How does a small protein take hold of a surface that is part oil and part charge? This site on the ribonuclease VapC, from the PVC group of bacteria, mixes nonpolar side chains with acidic ones, and much of it lies in loops. A partner has to cover the nonpolar groups without leaving the polar ones stranded.

Our target is: MTASGVSLVDANVWLALAVGTHFHHAPARSWFDGQLDGSCAFCRITQLALLRHLTNSKVMGSSDVQSQGQAWQTYENIRADPRVVYLDEPIGLTPVFKLLTHSSSPAHKQWTDAYLAAFAECLSLEVVTFDTGFKASPGQHVRLLTPNP

We start from a three-helix minibinder of 64 residues: SALERLLEEYRRLNPDAVEEFMEVYREFEATGRRGSAARGRFAKALASFLSRMNEEMARRLERR

Folding the sequences together gives this model.
Amino acid sequence: MTASGVSLVDANVWLALAVGTHFHHAPARSWFDGQLDGSCAFCRITQLALLRHLTNSKVMGSSDVQSQGQAWQTYENIRADPRVVYLDEPIGLTPVFKLLTHSSSPAHKQWTDAYLAAFAECLSLEVVTFDTGFKASPGQHVRLLTPNP
Amino acid sequence: SALERLLEEYRRLNPDAVEEFMEVYREFEATGRRGSAARGRFAKALASFLSRMNEEMARRLERR
Repeated sequence: MTASGVSLVDANVWLALAVGTHFHHAPARSWFDGQLDGSCAFCRITQLALLRHLTNSKVMGSSDVQSQGQAWQTYENIRADPRVVYLDEPIGLTPVFKLLTHSSSPAHKQWTDAYLAAFAECLSLEVVTFDTGFKASPGQHVRLLTPNP
Repeated sequence: SALERLLEEYRRLNPDAVEEFMEVYREFEATGRRGSAARGRFAKALASFLSRMNEEMARRLERR
């Protein structure tokens, strides 16, 4: 069941929302404008990913890259919005995470997506992402945002 | 549901906290999981509940 109406929002969506020049800013903004109070969640991993991206000149460009202090301010500004919550990691995540990450190949780029899928599975959350390759748990709701309607 | 199974795990740690959260969860379900205000209350309760449970687990580990 989709128990909560709360979405676990992937870091690529947070970044697009936070950065007005981002290629996906408009679709992220349009999606976020329609969200209800409490419906858009960070977890630790997406918080870290956003902070990391904001301080990375290869992501932001040299003119827009932020200091760590600025990145925290950007994060806190987003957190101040009543639509945004932070969810702590639930107990029981590790077994679900392991079940999603038993590939016979190294698959080193799957770890973050699998963690988010496990997190969302444990709490019956929807995942919101721009990543067309996001691998959900069976029956998990994924909201794929697309560039510009 | 995964959330209901998770709540059974948490009940072993702090049944009173689970009952407090379950009151909000049942209220949200009673609205048919619609209505922005009910959704907002549920989301805040979930965030608070998870934070409280993490604190409880940390306190128990420190005693061991």

Every structure and outcome here is a computed view of the interface, and none comes from the lab. Changes are always to the binder, and each trial is built on, and compared with, the current lead.

## Trial 1

We begin with F21Y and Y25K, and predicted affinity falls far below that of the starting design. The variant cannot be placed reliably on the target. Neither original residue, both in helix 2, makes a steady target contact, so contacts don't explain this. The starting design remains the current lead.

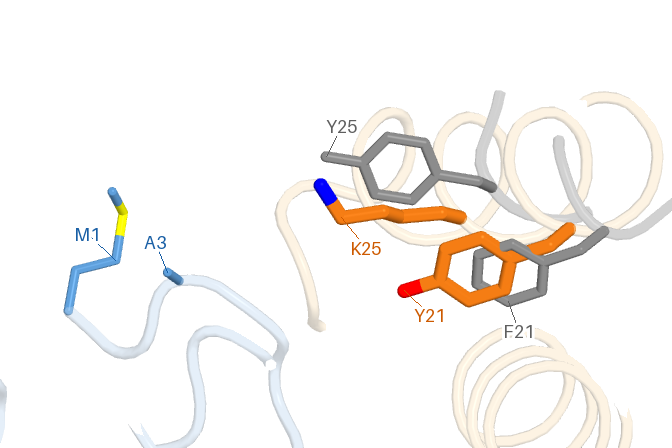
F21Y and Y25K with target M1 and A3; in close-ups, old side chains are gray, new ones orange and target residues blue. Only one of the repeated predictions is pictured each time, with dashes for its possible hydrogen bonds; the discussion ignores those that don't recur across predictions.

## Trial 2

Following A2G, E9L and F42A, predicted affinity drops sharply, and no dependable binding geometry emerges. In the current lead, A2 rests against target C122, E9 grazes target I91, and F42 lies against target S4. Glycine tends to loosen a helix and alanine leaves a gap where a ring was, so either could contribute. We discard all three.

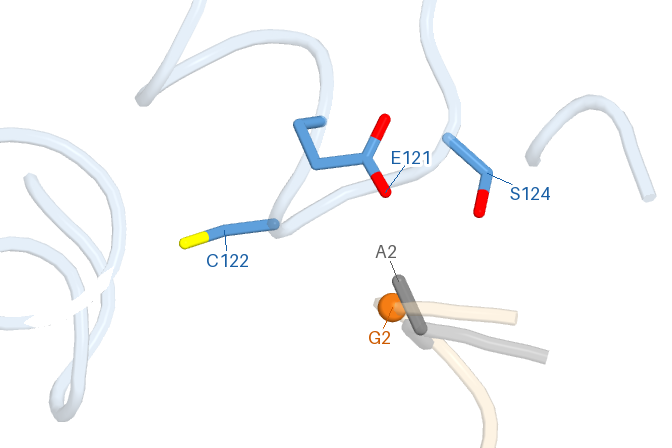
A2G with target E121, C122 and S124.

## Trial 3

With R33H, F42W and N54F, the binder is expected to hold the target far more loosely, and we drop the variant. Its position becomes uncertain. Binder loop residue R33 had met target A3, next to the S4 that F42 covers, while N54 only brushed target D88 and E89. Tryptophan may be too bulky, but it isn't tested alone.

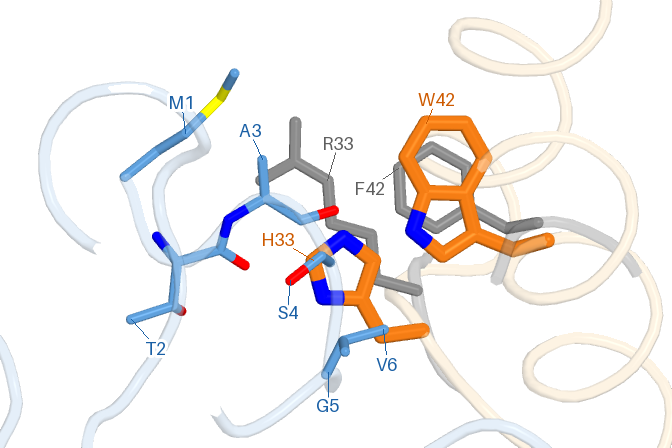
R33H and F42W, overlaid on the earlier pose, with target residues M1 through V6.

## Trial 4

Here we model F28W, S36A and A43E, and they appear to impair binding. The binder adopts a different pose. Position 28 moves from target S4 to P82, and position 36 loses its faint touch on target L36. Where A43 sat against target G38, E43 forms a salt bridge with target R79, contacts V85 and Y86, and hydrogen-bonds to the Y86 backbone. Attractive new contacts need not add up to a better interface, and we keep the current lead.

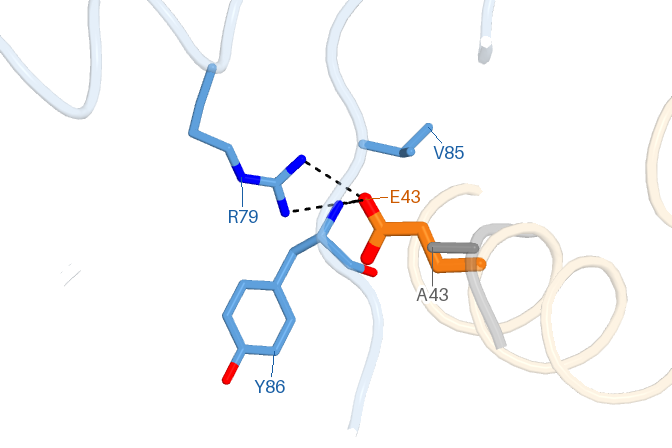
A43E with target R79, V85 and Y86, the old binder overlaid on the new pose.

## Trial 5

The predicted outcome of L6N, Y25K and S51R is an improvement in binding, and this becomes the current lead. N6 keeps the leucine's contact with target I91 and adds a hydrogen bond to the target's C122 backbone. S51 hardly reached target D88, whereas the longer, positive R51 forms a salt bridge with it. Either could explain the gain, which comes despite binder F28 easing away from target S4. K25 makes no steady contact, and its acceptance here suggests that trial 1 suffered from F21Y or from the pairing.

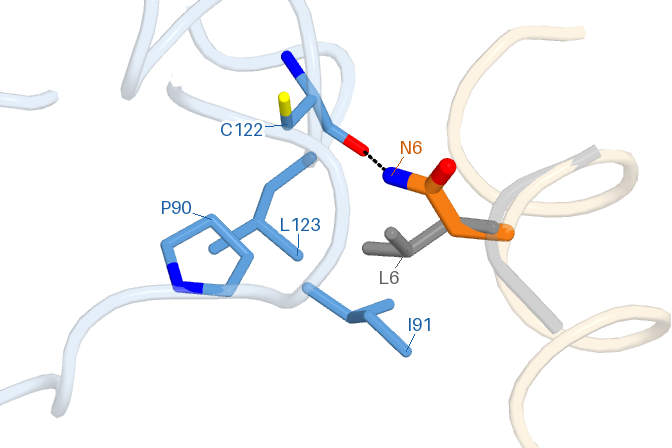
L6N with target P90, I91, C122 and L123.

## Trial 6

For F28V, L46M and R51L, computed affinity is greatly diminished, with no trustworthy placement. F28 was only skimming target S4, but L46 lay against target L87, and leucine at 51 cannot keep the salt bridge to target D88. Disturbing neighboring nonpolar and charged contacts together may be too much. The current lead stands.

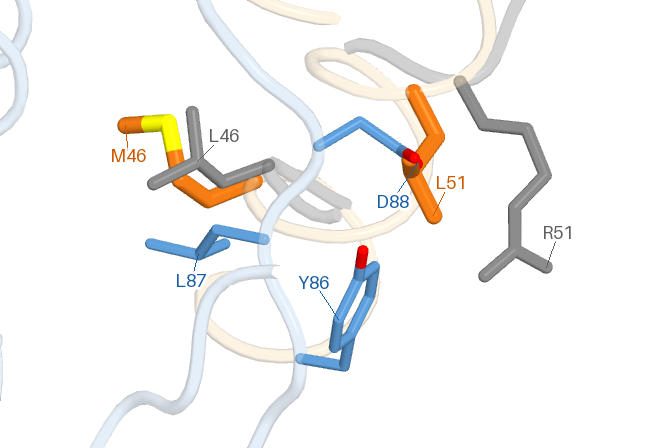
L46M and R51L, overlaid on the earlier pose, with target Y86, L87 and D88.

## Trial 7

After Y10F and M57H, predicted affinity decreases steeply, so neither is kept. Both new side chains still touch target I91, as the old ones did. But phenylalanine lacks the hydroxyl that bonded to the I91 backbone, and binder N6 also loses its contact with I91. The missing hydrogen bond is a plausible cause, though a more polar histidine beside isoleucine may cost something too.

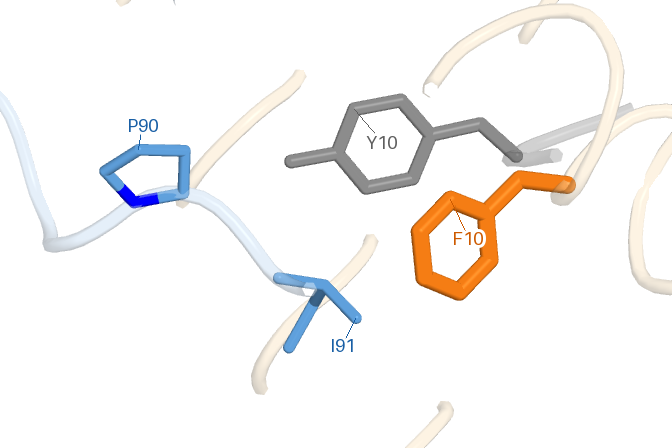
Y10F with target P90 and I91.

## Trial 8

Carrying F28Y and G40N, the binder is predicted to bind about as before. Both positions go from marginal to definite contact: Y28 hydrogen-bonds to the backbone of target S4, and N40 settles against target D37. Perhaps these polar contacts merely repay the cost of displacing water. We stay with the current lead.

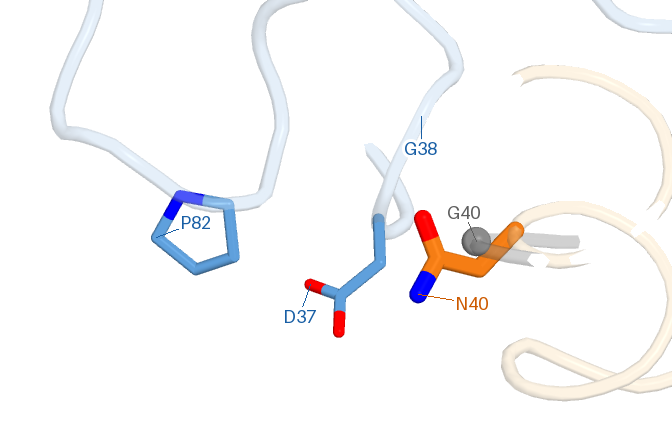
G40N with target D37, G38 and P82.

## Trial 9

Next come G40R and F42A, which appear in the model to damage binding severely. Arginine near target D37 might seem a natural match, but no credible complex forms. G40 scarcely touched that aspartate, while F42 covered target S4. F42A also featured in trial 2, which makes the missing ring a suspect without clearing the arginine. Both are set aside.

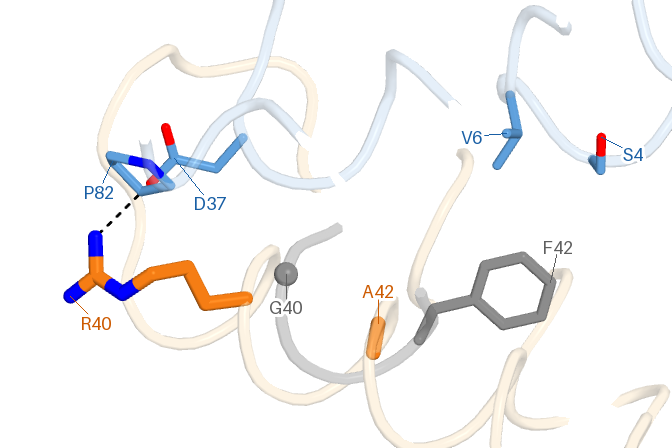
G40R and F42A with target S4, V6, D37 and P82.

## Trial 10

For Y10L and M57I, the predicted result is a large loss of binding and an unresolved pose. Both original residues contact target I91, and both replacements are nonpolar, like that partner. Yet leucine cannot supply tyrosine's bond to the target backbone, and isoleucine is less pliable than methionine. Greasiness alone seems insufficient, and the current lead stays.

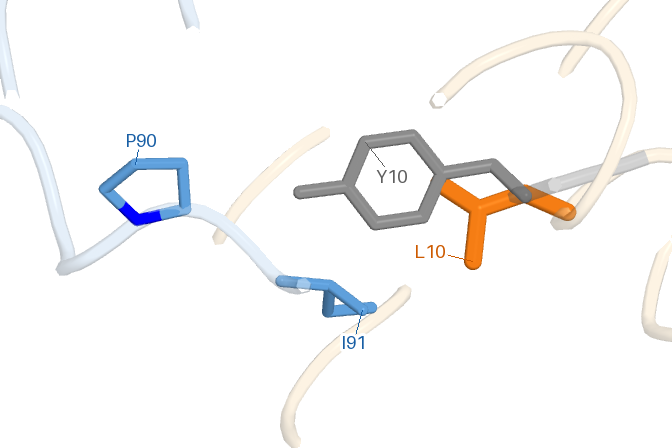
Y10L with target P90 and I91.

## Trial 11

With E9W and L50R, expected affinity lies far below the current lead's, and the binder finds no clear seat. E9 was peripheral to target I91, but L50 nestled among target L87, D88, P90 and L123. Despite the aspartate, that patch is mostly nonpolar, and burying a charge there is probably costly. We keep neither change.

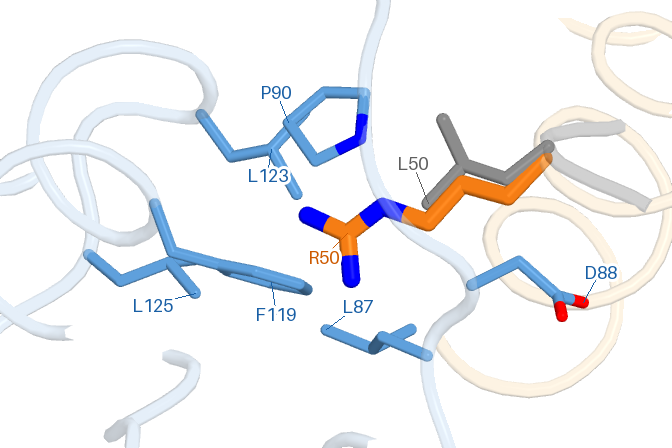
L50R, overlaid on the earlier pose, with target L87, D88, P90, F119, L123 and L125.

## Trial 12

Following L3Y, R5E and G40A, predicted affinity is roughly maintained. Y3 keeps the leucine's contact with target L123 and adds C122, but the backbone hydrogen bond to target S124 goes. E5 gives up arginine's slight touch on target E121, and A40, like glycine, just grazes target D37. Elsewhere, binder F28 gains target G5, while binder A2 and R33 lose their contacts. The exchanges seem to cancel, so the current lead is unchanged.

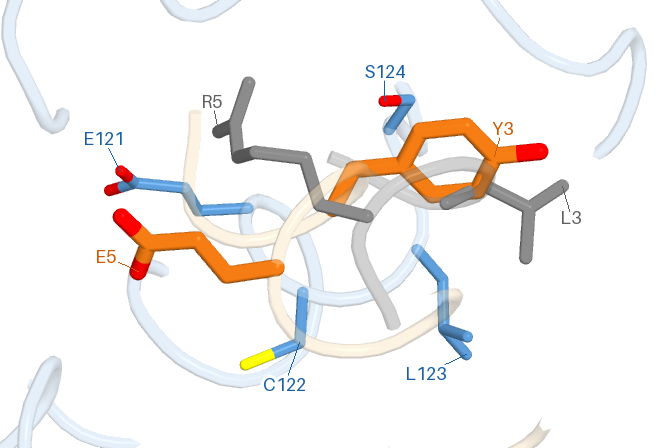
L3Y and R5E with target E121, C122, L123 and S124.

## Trial 13

Given S1Q, N6G and R39A, the binder is expected to bind much more weakly, and its placement is unreliable. S1 only brushed target S124. N6, however, engaged target I91 and C122, and R39 bonded to the target's G5 backbone while contacting G5, L36, D37 and S39. Trimming both side chains probably removes support from two parts of the site, and we discard the variant.

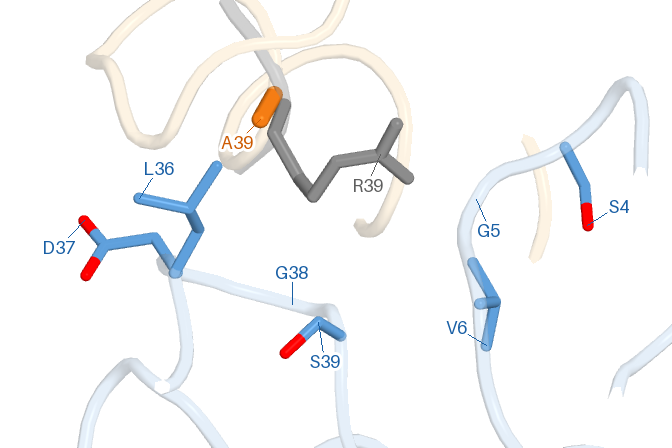
R39A, overlaid on the earlier pose, with target S4 to V6 and L36 to S39.

## Trial 14

Now we model N6M and R39N, and they appear to enhance binding greatly. Methionine trades asparagine's I91 contact and C122 hydrogen bond for nonpolar contact with target P90 and L123. N39 keeps the arginine's bond to the target's G5 backbone and its contacts with G5 and L36, and adds a bond to the D37 backbone. Binder G40 also gains a backbone-to-backbone bond with target D37, as though the shorter side chain lets helix 3 sit closer. We can't divide the credit, and both changes enter the current lead.

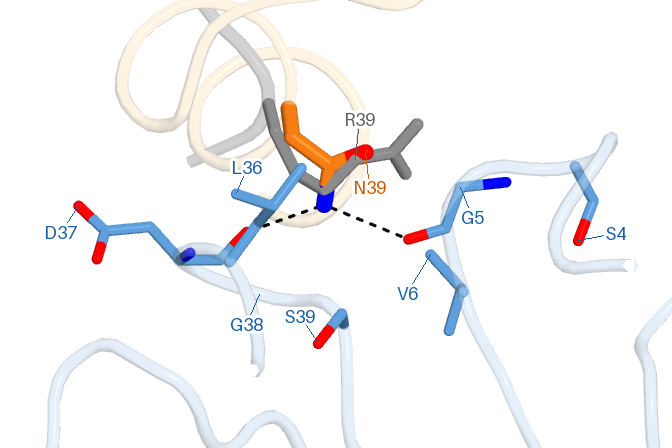
R39N with target S4 to V6 and L36 to S39.

## Trial 15

The computed outcome of A2I, E9D and L46F is a major loss of binding, with no convincing pose. In the current lead, A2 meets target E121, E9 lies along target I91, and L46 meets target L87. The larger residues at 2 and 46 may crowd the interface, while aspartate shortens the reach at 9. None is carried forward.

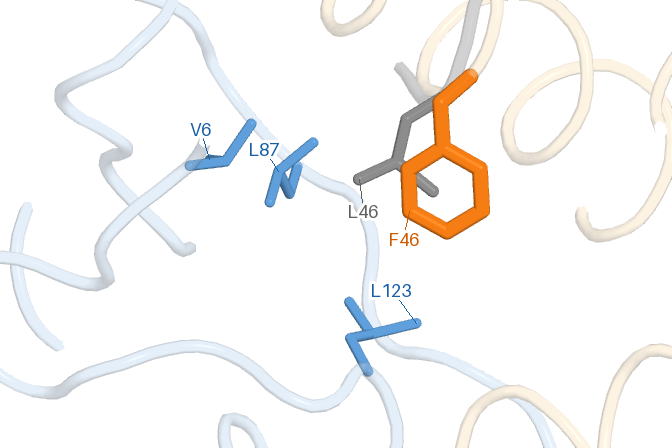
L46F, overlaid on the earlier pose, with target V6, L87 and L123.

## Trial 16

For Y10R, N39M and L50Y, predicted affinity is sharply reduced, and the binder's location is in doubt. Arginine replaces the ring against target I91, methionine cannot make asparagine's bonds to target G5 and D37, and tyrosine brings bulk and a hydroxyl to the patch around target L87. Any of these could be responsible, and the current lead holds.

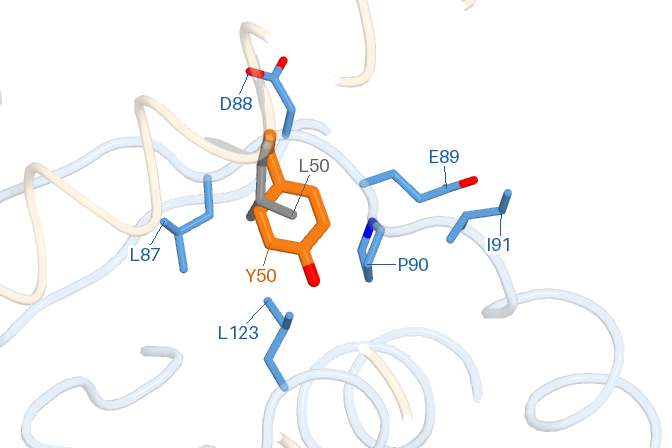
L50Y, overlaid on the earlier pose, with target L87 to I91 and L123.

## Trial 17

After Y10Q and F42L, modeled affinity falls a long way, and no firm pose is found. Glutamine can donate a hydrogen bond, but may not reach the target's I91 backbone as tyrosine does. Leucine stays nonpolar, but lacks the flat ring that now spans target S4 and V6. Shape may matter at both positions, and we retain the originals.

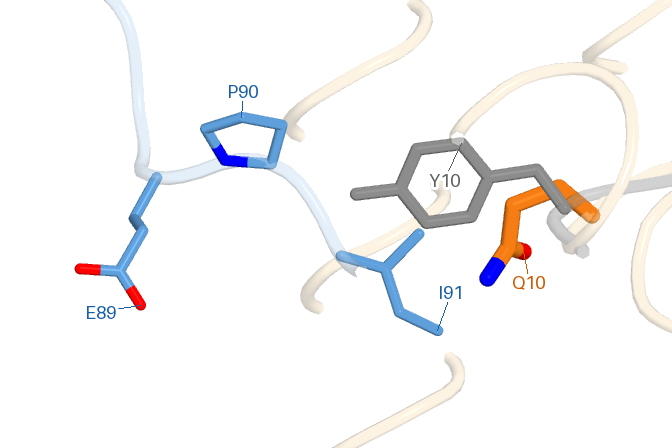
Y10Q, overlaid on the earlier pose, with target E89, P90 and I91.

## Trial 18

With E9I, Y10V and R33E, the binder is predicted to bind far more loosely, without a well-defined position. E9 and Y10 both lay against target I91, and R33 touched target A3 and bonded to its backbone. Valine and glutamate lack the side-chain donors of the residues they replace, and adjacent beta-branched residues may also strain helix 1. We leave these changes behind.

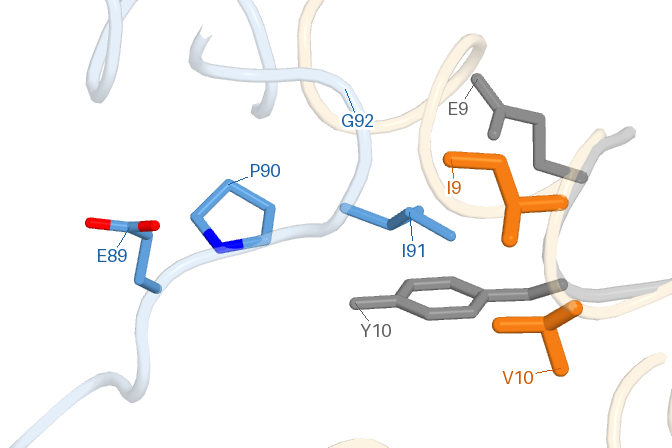
E9I and Y10V, overlaid on the earlier pose, with target E89 to G92.

## Trial 19

Here the model carries N54R and M57S, which appear to weaken binding. N54 just skirted target D88 and E89; R54 contacts D88 but forms no salt bridge. Serine loses methionine's hold on target I91, and binder L3 exchanges its contact with target L123 for a backbone bond to C122. The lost nonpolar contacts probably outweigh the gains, and the current lead stays.

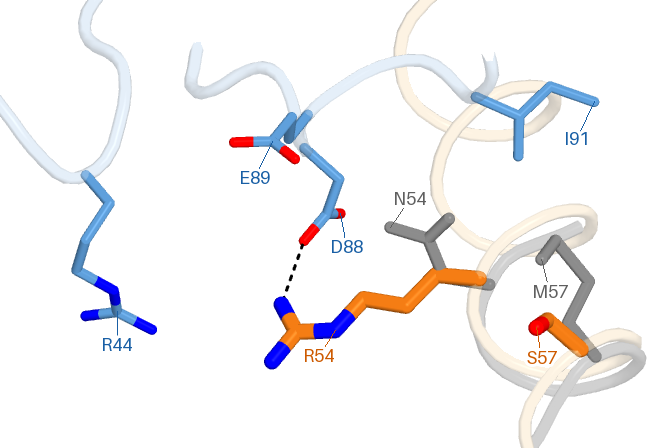
N54R and M57S with target R44, D88, E89 and I91.

## What this target asks of a binder

The best design comes from trial 14. It differs from the start by L6M, Y25K, R39N and S51R, and is predicted to bind far better, with a confidently modeled interface.

Its sequence is: SALERMLEEYRRLNPDAVEEFMEVKREFEATGRRGSAANGRFAKALASFLRRMNEEMARRLERR

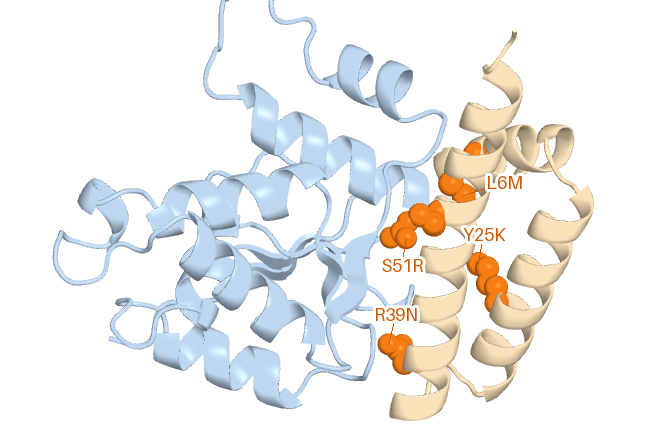
The whole final complex, with the target pale blue, the binder pale orange and side chains that differ from the start as orange spheres.

The predictions favor a nonpolar center, with binder L3, M6, L46 and L50 covering target L87, P90 and L123, and binder E9, Y10 and M57 surrounding target I91. Tyrosine seems to suit position 10 because it offers both a ring and a hydrogen bond to the target backbone. At the edge, arginine at 51 pairs with target D88.

Along the target's loops, the predictions favor compact polar groups, with binder S36, N39 and the G40 backbone bonding to target D37, and N39 also to G5. Binder R33 holds target A3, the F42 ring covers target S4 and V6, and the small A43 fits against target G38.

They argue against replacing Y10 or F42, putting charge or bulk at 50, or shortening M57, and extra polar contacts at 28 and 40 bring no predicted gain. Because the changes always came in groups, each of these preferences remains an inference.